Student: Which surface does this nanobody cover on its target, a phage tail assembly protein from Acinetobacter baumannii?

Target: MKLLNIENISVKSDRFIEIAGKKHELKIMSVGEFTQFVKDAREIAASRDPLRELEFAIKVVSSALPDVPVEEIEKLQLPQLQAIVAFVSGQDNDSEEADEAADKEGK

Starting nanobody: QVQLQESGGGLVQAGGSLRLSCAASGTTDGIVATGWYRQAPGKEREFVATIRSNGGTYYADSVKGRFTISRDNAKNTVYLQMNSLKPEDTAVYYCAVLRIEGGVRFYWGQGTQVTVSS

Predicted complex (target, then binder):
Amino acid sequence: MKLLNIENISVKSDRFIEIAGKKHELKIMSVGEFTQFVKDAREIAASRDPLRELEFAIKVVSSALPDVPVEEIEKLQLPQLQAIVAFVSGQDNDSEEADEAADKEGK
Amino acid sequence: QVQLQESGGGLVQAGGSLRLSCAASGTTDGIVATGWYRQAPGKEREFVATIRSNGGTYYADSVKGRFTISRDNAKNTVYLQMNSLKPEDTAVYYCAVLRIEGGVRFYWGQGTQVTVSS
Repeated sequence: MKLLNIENISVKSDRFIEIAGKKHELKIMSVGEFTQFVKDAREIAASRDPLRELEFAIKVVSSALPDVPVEEIEKLQLPQLQAIVAFVSGQDNDSEEADEAADKEGK
Repeated sequence: QVQLQESGGGLVQAGGSLRLSCAASGTTDGIVATGWYRQAPGKEREFVATIRSNGGTYYADSVKGRFTISRDNAKNTVYLQMNSLKPEDTAVYYCAVLRIEGGVRFYWGQGTQVTVSS
């Protein structure tokens, strides 16, 4: 019997975002999380609803930067949140599968 | 839980003005944005305006220059001043709140009717 124990594999992004002078390491998305992120991003873009865009951006930032206090997220402007979302989406460039189309769809 | 109560709707002549109010009660800490939406009969609900907790505002193109959103923190109340009203502004207006409470969540009011006559 051959057994692979994936729980011992290190999953550090080694990618950081600086917010208010502090560096925070990005959490790597699972394949399922990334698939849902792409679907949600398309739906939100089509909605033309700034409150839905804000909701989505906060969800992505909170998930990707779990150590960032909500008070710091509240201080960010929408363009700043969108910049973080764009950076998070680019962390998939050496990723598992479905992300080449997503990289080309930035902006 | 957040409860939202809209008020200030009614009947007004074209060119007139109304001010809508959205009073928030319950657990109001963690609110990051408040917005107004509207839904005319037979149409999908559409975004009107939003104000963030930091004071930033944003408006739908159809209401820019005519509507102003503002906030009174002491009363936990957000206002929508609607000037130069047109018949196409006729709709039920809904208040919505975006709150962080572990995750992010929307809360909705019951709506207030605005009717603009020619």

Tutor: It covers a largely helical patch where the target's hydrophobic Pro50, Leu51, Leu54, Ile58 and Val70 lie among charged residues such as Asp49, Glu55 and Glu74. All structures and binding outcomes here are computed predictions, not measurements. Numbering runs sequentially along each chain and follows no antibody scheme.

Student: Let's call the best design so far the reference, beginning with this one. What does R52A+I100A do?

Tutor: It is predicted to weaken binding. In the reference, CDR2's Arg52 rests against target Leu54 and hydrogen-bonds to the backbone of Glu74 and Leu76, while CDR3's Ile100 meets target Ile58 and Val70. Alanines probably cannot reach these partners, but the variant has no reliable placement to inspect.

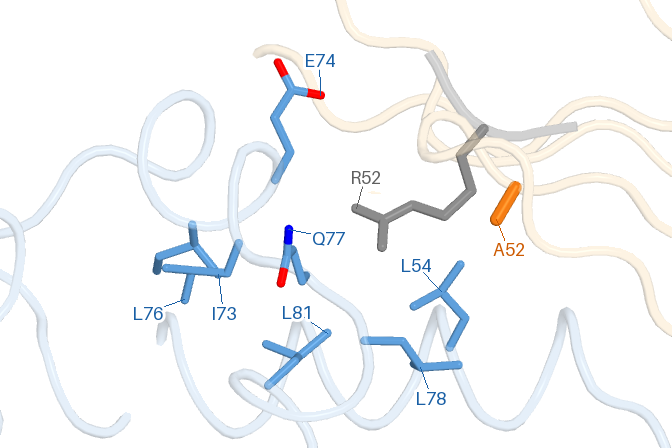
R52A near target Leu54, Glu74 and Leu76, with the old side chain gray, the new one orange and target residues blue. These views use one predicted model apiece and draw its polar contacts as dashes; the text goes by what most predictions agree on, which may be fewer bonds.

Student: And V32R, in CDR1?

Tutor: Predicted affinity is much lower. Val32 lies against target Glu74, and with arginine no dependable complex emerges. Although the charges look complementary, the longer side chain may be hard to accommodate.

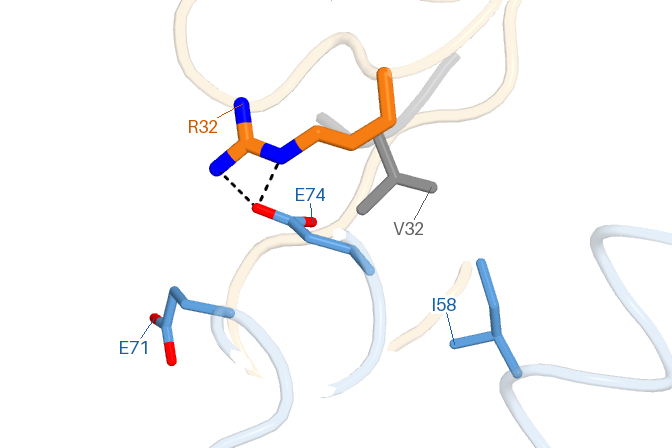
V32R beside target Ile58, Glu71 and Glu74.

Student: What about A33W+L98K?

Tutor: The predicted effect is strongly negative. CDR1's Ala33 grazes target Leu51 and Leu54, and CDR3's Leu98 sits against target Leu54 and Glu55. The new contacts are uncertain; tryptophan could crowd this patch, or lysine could bury a charge in it.

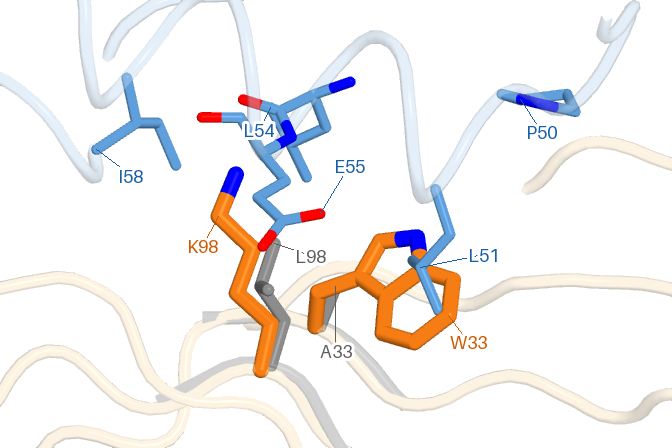
A33W+L98K overlaid on the reference pose, near target Leu51, Leu54 and Glu55.

Student: How does R52P fare?

Tutor: It is predicted to strengthen binding and becomes the reference. Proline gives up arginine's contacts and makes no lasting ones itself. However, binder Asn54 gains a hydrogen bond to the backbone of target Leu76, and binder Tyr58 reaches target Leu78. Proline restricts the backbone, which may shape CDR2 so that its neighbours fit better.

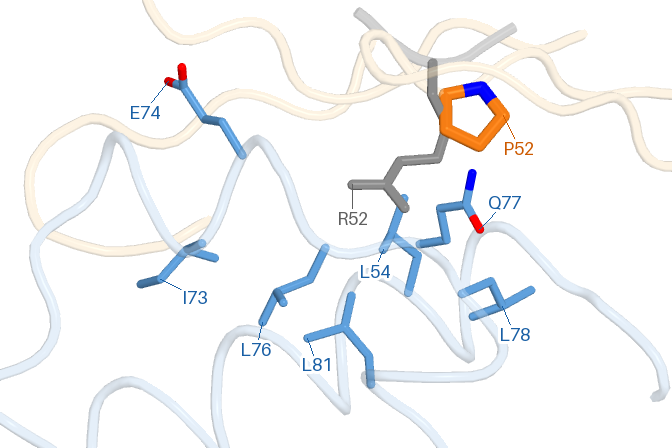
R52P near target Leu54, Glu74, Leu76 and Leu78.

Student: What happens with S53K+I100L?

Tutor: Predicted affinity is higher, so both replacements carry forward. In CDR2, Ser53 has no stable partner, whereas Lys53 brushes target Glu74. Binder position 100 shifts from target Ile58 and Val70 to Glu74, and binder Asn54 loses its bond to Leu76. Charge attraction may help, but these contacts do not clearly explain the gain.

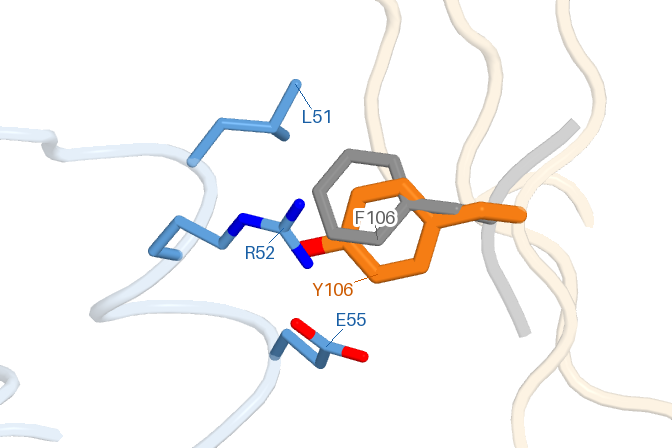
F106Y overlaid on the reference pose, near target Leu51, Arg52 and Glu55.

Student: Before following that further, what does G35I+F106Y do to the R52P design, the trial that precedes S53K+I100L?

Tutor: It is predicted to weaken binding greatly, leaving the complex unresolved. CDR1's Gly35 lies just within reach of target Leu51, and CDR3's Phe106 covers target Leu51, Arg52 and Glu55. Isoleucine may lack room, though the two replacements cannot be separated. Neither is kept, and the reference from here is R52P+S53K+I100L.

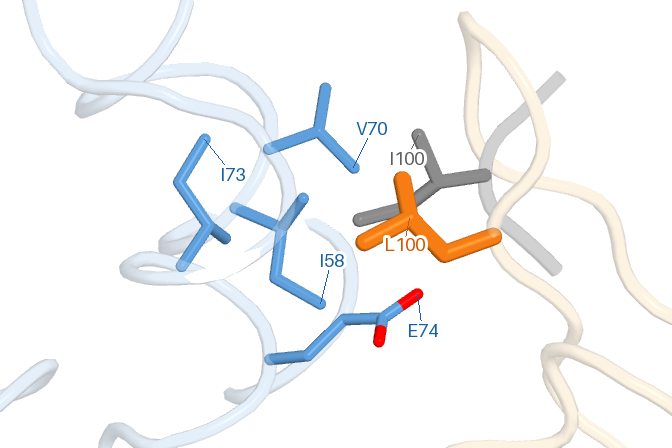
I100L among target Ile58, Val70, Ile73 and Glu74.

Student: What does G35N+Y58F do to that reference?

Tutor: Its predicted effect is strongly negative, with no trustworthy arrangement of the chains. CDR2's Tyr58 normally contacts target Pro50 and Leu78. Phenylalanine keeps the ring but drops the hydroxyl, while asparagine adds polar bulk near target Leu51; either could be responsible.

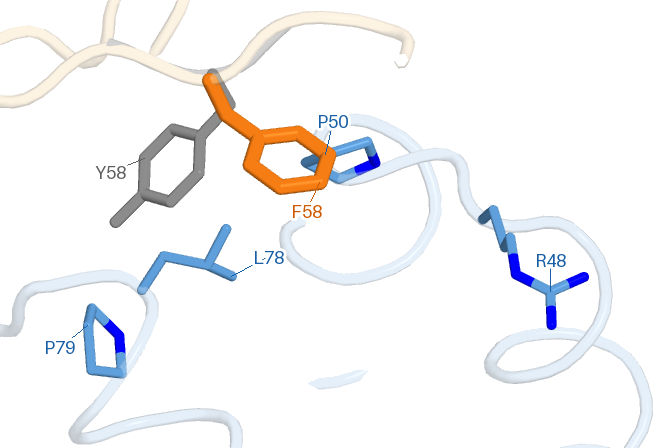
Y58F overlaid on the reference pose, near target Pro50 and Leu78.

Student: And N54S+F106K?

Tutor: The predicted effect is positive, making this the reference. Binder Asn54 bonds to the backbone of target Glu74; Ser54 instead bonds to that of Leu76 and touches Gln77. Lys106 trades phenylalanine's broad contact for a salt bridge with target Glu55. Binder Thr50 also meets target Leu51, and Leu100 moves from target Glu74 to Ile73. Both polar interactions plausibly contribute.

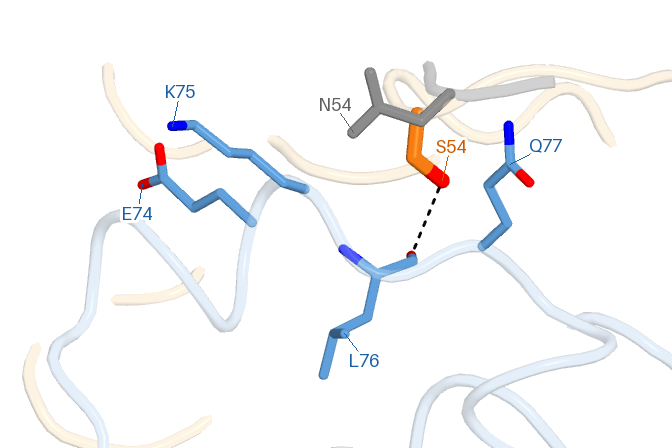
N54S beside target Glu74, Lys75, Leu76 and Gln77.

Student: How about V32T+K106Y?

Tutor: Predicted affinity is lower. Threonine, like valine, only skims target Leu54, Ile58 and Glu74. Tyrosine lies against target Leu51 and Glu55 but cannot form the salt bridge, suggesting that charge matters more here than extra packing.

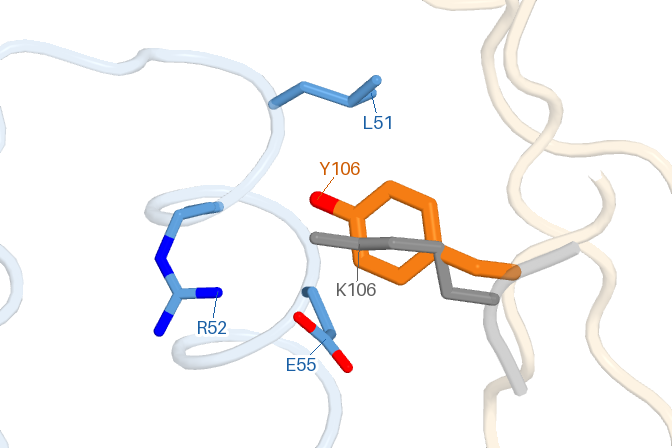
K106Y near target Leu51, Arg52 and Glu55.

Student: What comes of G30A+K106R?

Tutor: Predicted affinity is about unchanged, so the reference stays. CDR1's position 30 grazes target Glu74 either way. Arginine preserves the salt bridge with target Glu55 and adds contact with Leu51, consistent with either positive side chain serving.

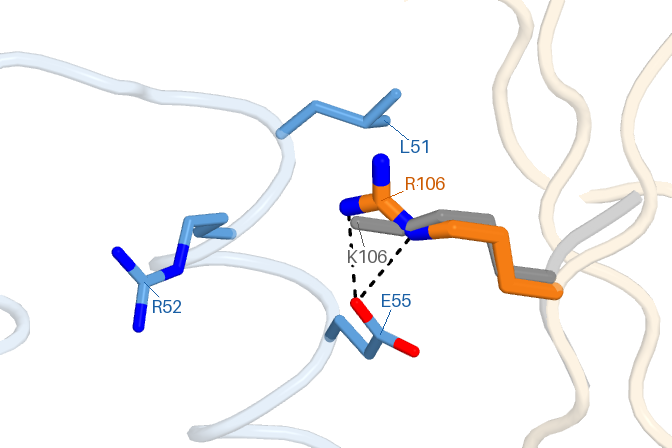
K106R near target Leu51, Arg52 and Glu55.

Student: And the trial with T50A+L100H?

Tutor: It is predicted to weaken binding. In CDR2, alanine retains little of threonine's contact with target Leu51. Histidine meets target Ile58 and Val70 in place of Val70 and Ile73, and binder Lys106 loses packing against target Glu55. Both the shorter side chain and the polar ring may cover hydrophobic surface less well.

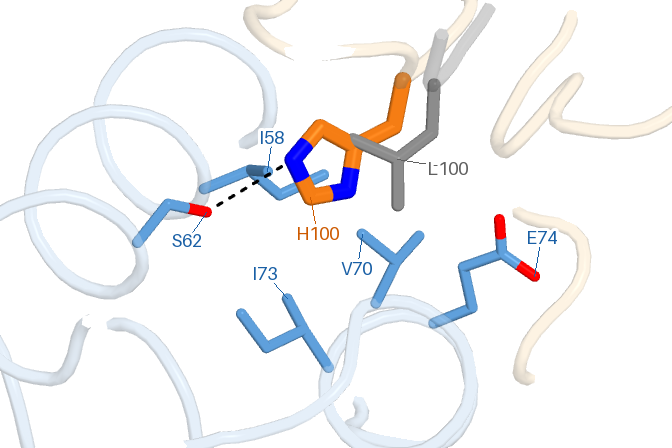
L100H among target Ile58, Val70 and Ile73.

Student: What does Y58F+L98T give?

Tutor: A much lower predicted affinity, with no reliable docking. Binder Leu98 spans target Leu51, Leu54 and Glu55, which the smaller, more polar threonine may fail to do. Yet Y58F also appears in an earlier unfavorable pair, so the missing hydroxyl could matter too.

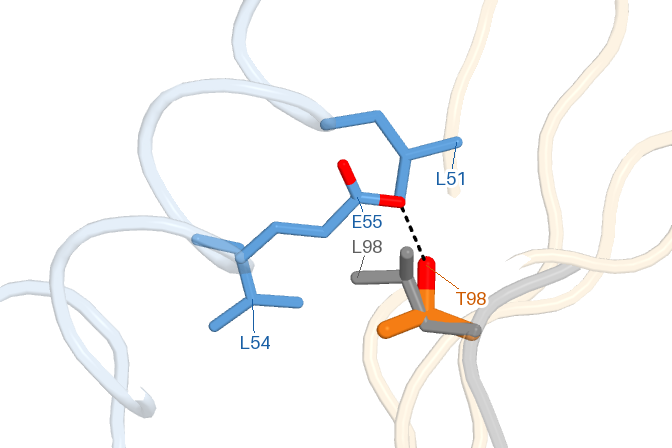
L98T beside target Leu51, Leu54 and Glu55.

Student: What about T50R+Y58I?

Tutor: This pair is predicted to weaken binding sharply, and its contacts cannot be assigned. Arginine puts a long, charged group where threonine meets target Leu51, while isoleucine removes the ring lying against target Pro50 and Leu78. Either might disrupt the fit.

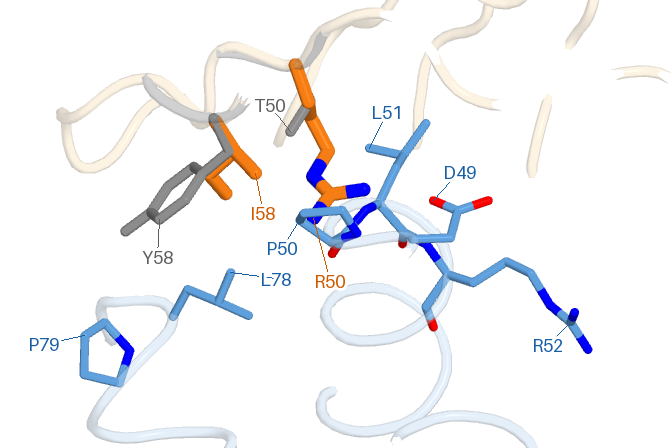
T50R+Y58I overlaid on the reference pose, near target Pro50, Leu51 and Leu78.

Student: How does V32R+K106F turn out?

Tutor: The predicted effect is strongly negative. Unlike valine, Arg32 presses against target Ile58 and Glu74 and bonds to the backbone of Glu74 and Leu76. Phe106 regains target Leu51 and Arg52, but the salt bridge goes, as does binder Leu100's contact with target Ile73. Since V32R also fares badly alone, its new contacts probably come at a cost.

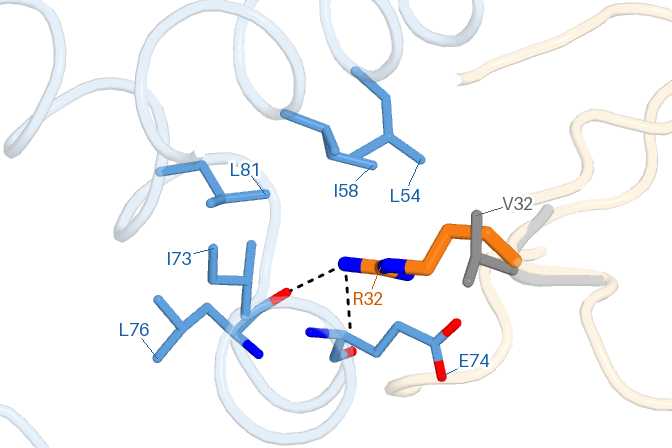
V32R near target Ile58, Glu74 and Leu76.

Student: And L100I by itself?

Tutor: The predicted effect is roughly neutral, and leucine stays. Isoleucine keeps target Val70 and Ile73 and adds Ile58, while binder Ser54 picks up target Lys75. These similarly sized hydrophobic side chains seem interchangeable here.

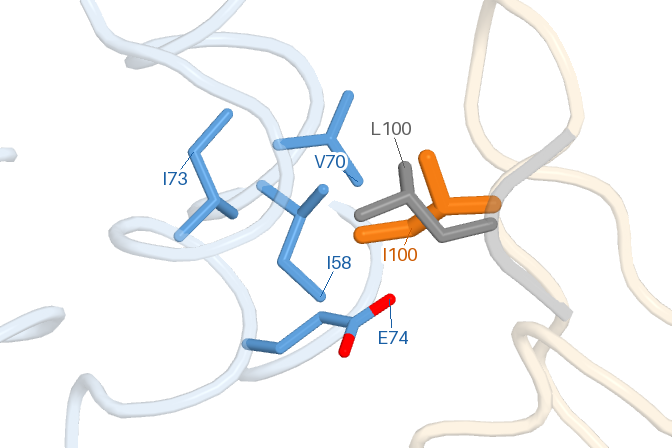
L100I among target Ile58, Val70 and Ile73.

Student: What happens with G35N+T50D?

Tutor: Predicted affinity is far lower, and the binder finds no settled position. Both original residues adjoin target Leu51. An amide and a carboxylate there would probably shed water without finding polar partners in return.

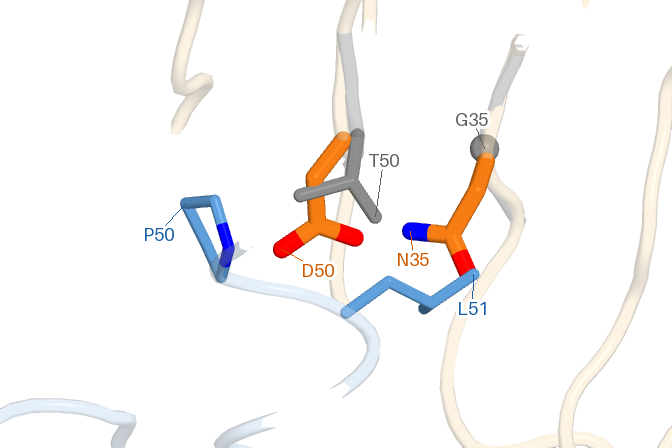
G35N+T50D overlaid on the reference pose, beside target Pro50 and Leu51.

Student: What about P52R+L100I?

Tutor: It is predicted to weaken binding. Arginine recovers its original contacts, and isoleucine meets target Ile58 and Val70. However, binder Thr50 loses target Leu51, and binder Ser54 loses target Leu76 and Gln77. Because L100I alone is neutral, removing proline is the likelier cause.

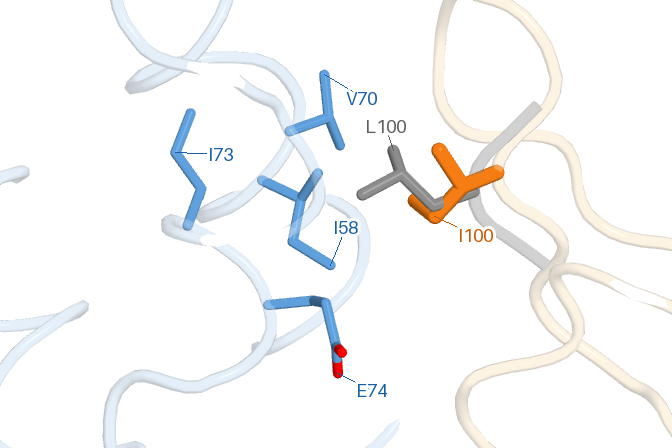
L100I near target Ile58, Val70, Ile73 and Glu74.

Student: And S54D+G102D?

Tutor: The predicted effect is negative. Serine's bond to target Leu76 gives way to a backbone hydrogen bond from Asp54 to target Gln77, and binder Leu100 gains target Glu74. CDR3's position 102 has no persistent contact before or after. The lost bond may matter, as may added negative charge near an acidic surface.

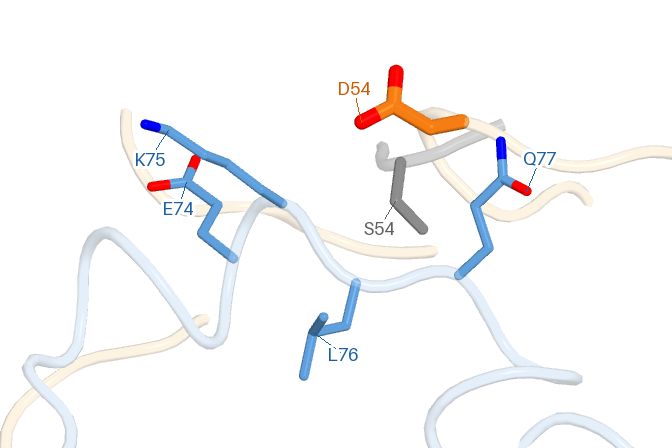
S54D beside target Glu74, Leu76 and Gln77.

Student: How does P52V+L100W fare?

Tutor: Its predicted affinity is much lower. Valine, like proline, only brushes target Leu54, and tryptophan adds target Ile58 and Ser62 to leucine's partners. Yet binder Thr50 and Ser54 lose the same contacts as with P52R+L100I. That fits a shaping role for proline, although the bulky ring could also displace the binder.

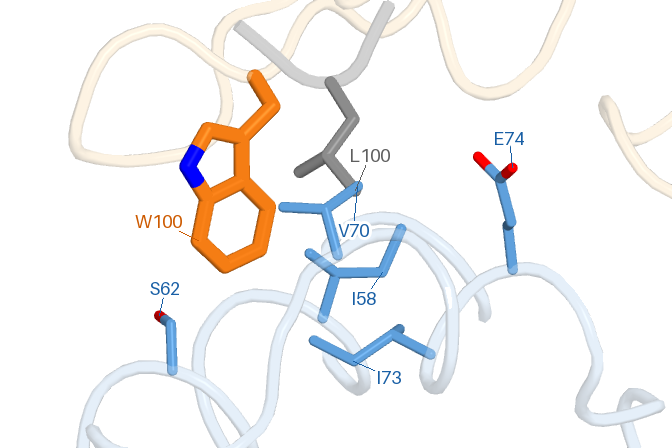
L100W among target Ile58, Ser62, Val70 and Ile73.

Student: Which design comes out best overall?

Tutor: The one carrying R52P+S53K+N54S+I100L+F106K. Its predicted affinity is much higher than the starting nanobody's, with moderate confidence in the modelled interface.

Final nanobody: QVQLQESGGGLVQAGGSLRLSCAASGTTDGIVATGWYRQAPGKEREFVATIPKSGGTYYADSVKGRFTISRDNAKNTVYLQMNSLKPEDTAVYYCAVLRLEGGVRKYWGQGTQVTVSS

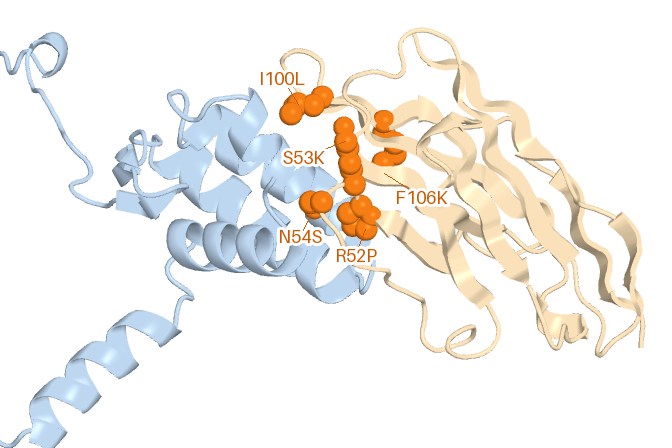
The final complex, with the target pale blue, the binder pale orange and side chains differing from the start as orange spheres.

Student: So what does this target want from a binder?

Tutor: The predictions favor close hydrophobic packing bordered by polar contacts. In CDR3, that means Leu98 over target Leu51 and Leu54, leucine or isoleucine at 100 against target Val70 and Ile73, Val104 against target Ile58 and Lys59, and lysine or arginine at 106 for target Glu55.

In CDR2, they favor Thr50 beside target Leu51, proline at 52, Ser54 bonding to the backbone of target Leu76, and Tyr58 against target Pro50 and Leu78. Framework Tyr37, Phe47 and Asp61 engage the target from Arg48 to Leu51, though no trial varies them.

They disfavor arginine at binder position 32. With less certainty, because those replacements come in pairs, they also disfavor enlarging 33 or 35, placing charge at 50 or 98, aspartate at 54, and rings at 100 or 106. Extra contacts at one position are a poor guide when its neighbours lose theirs.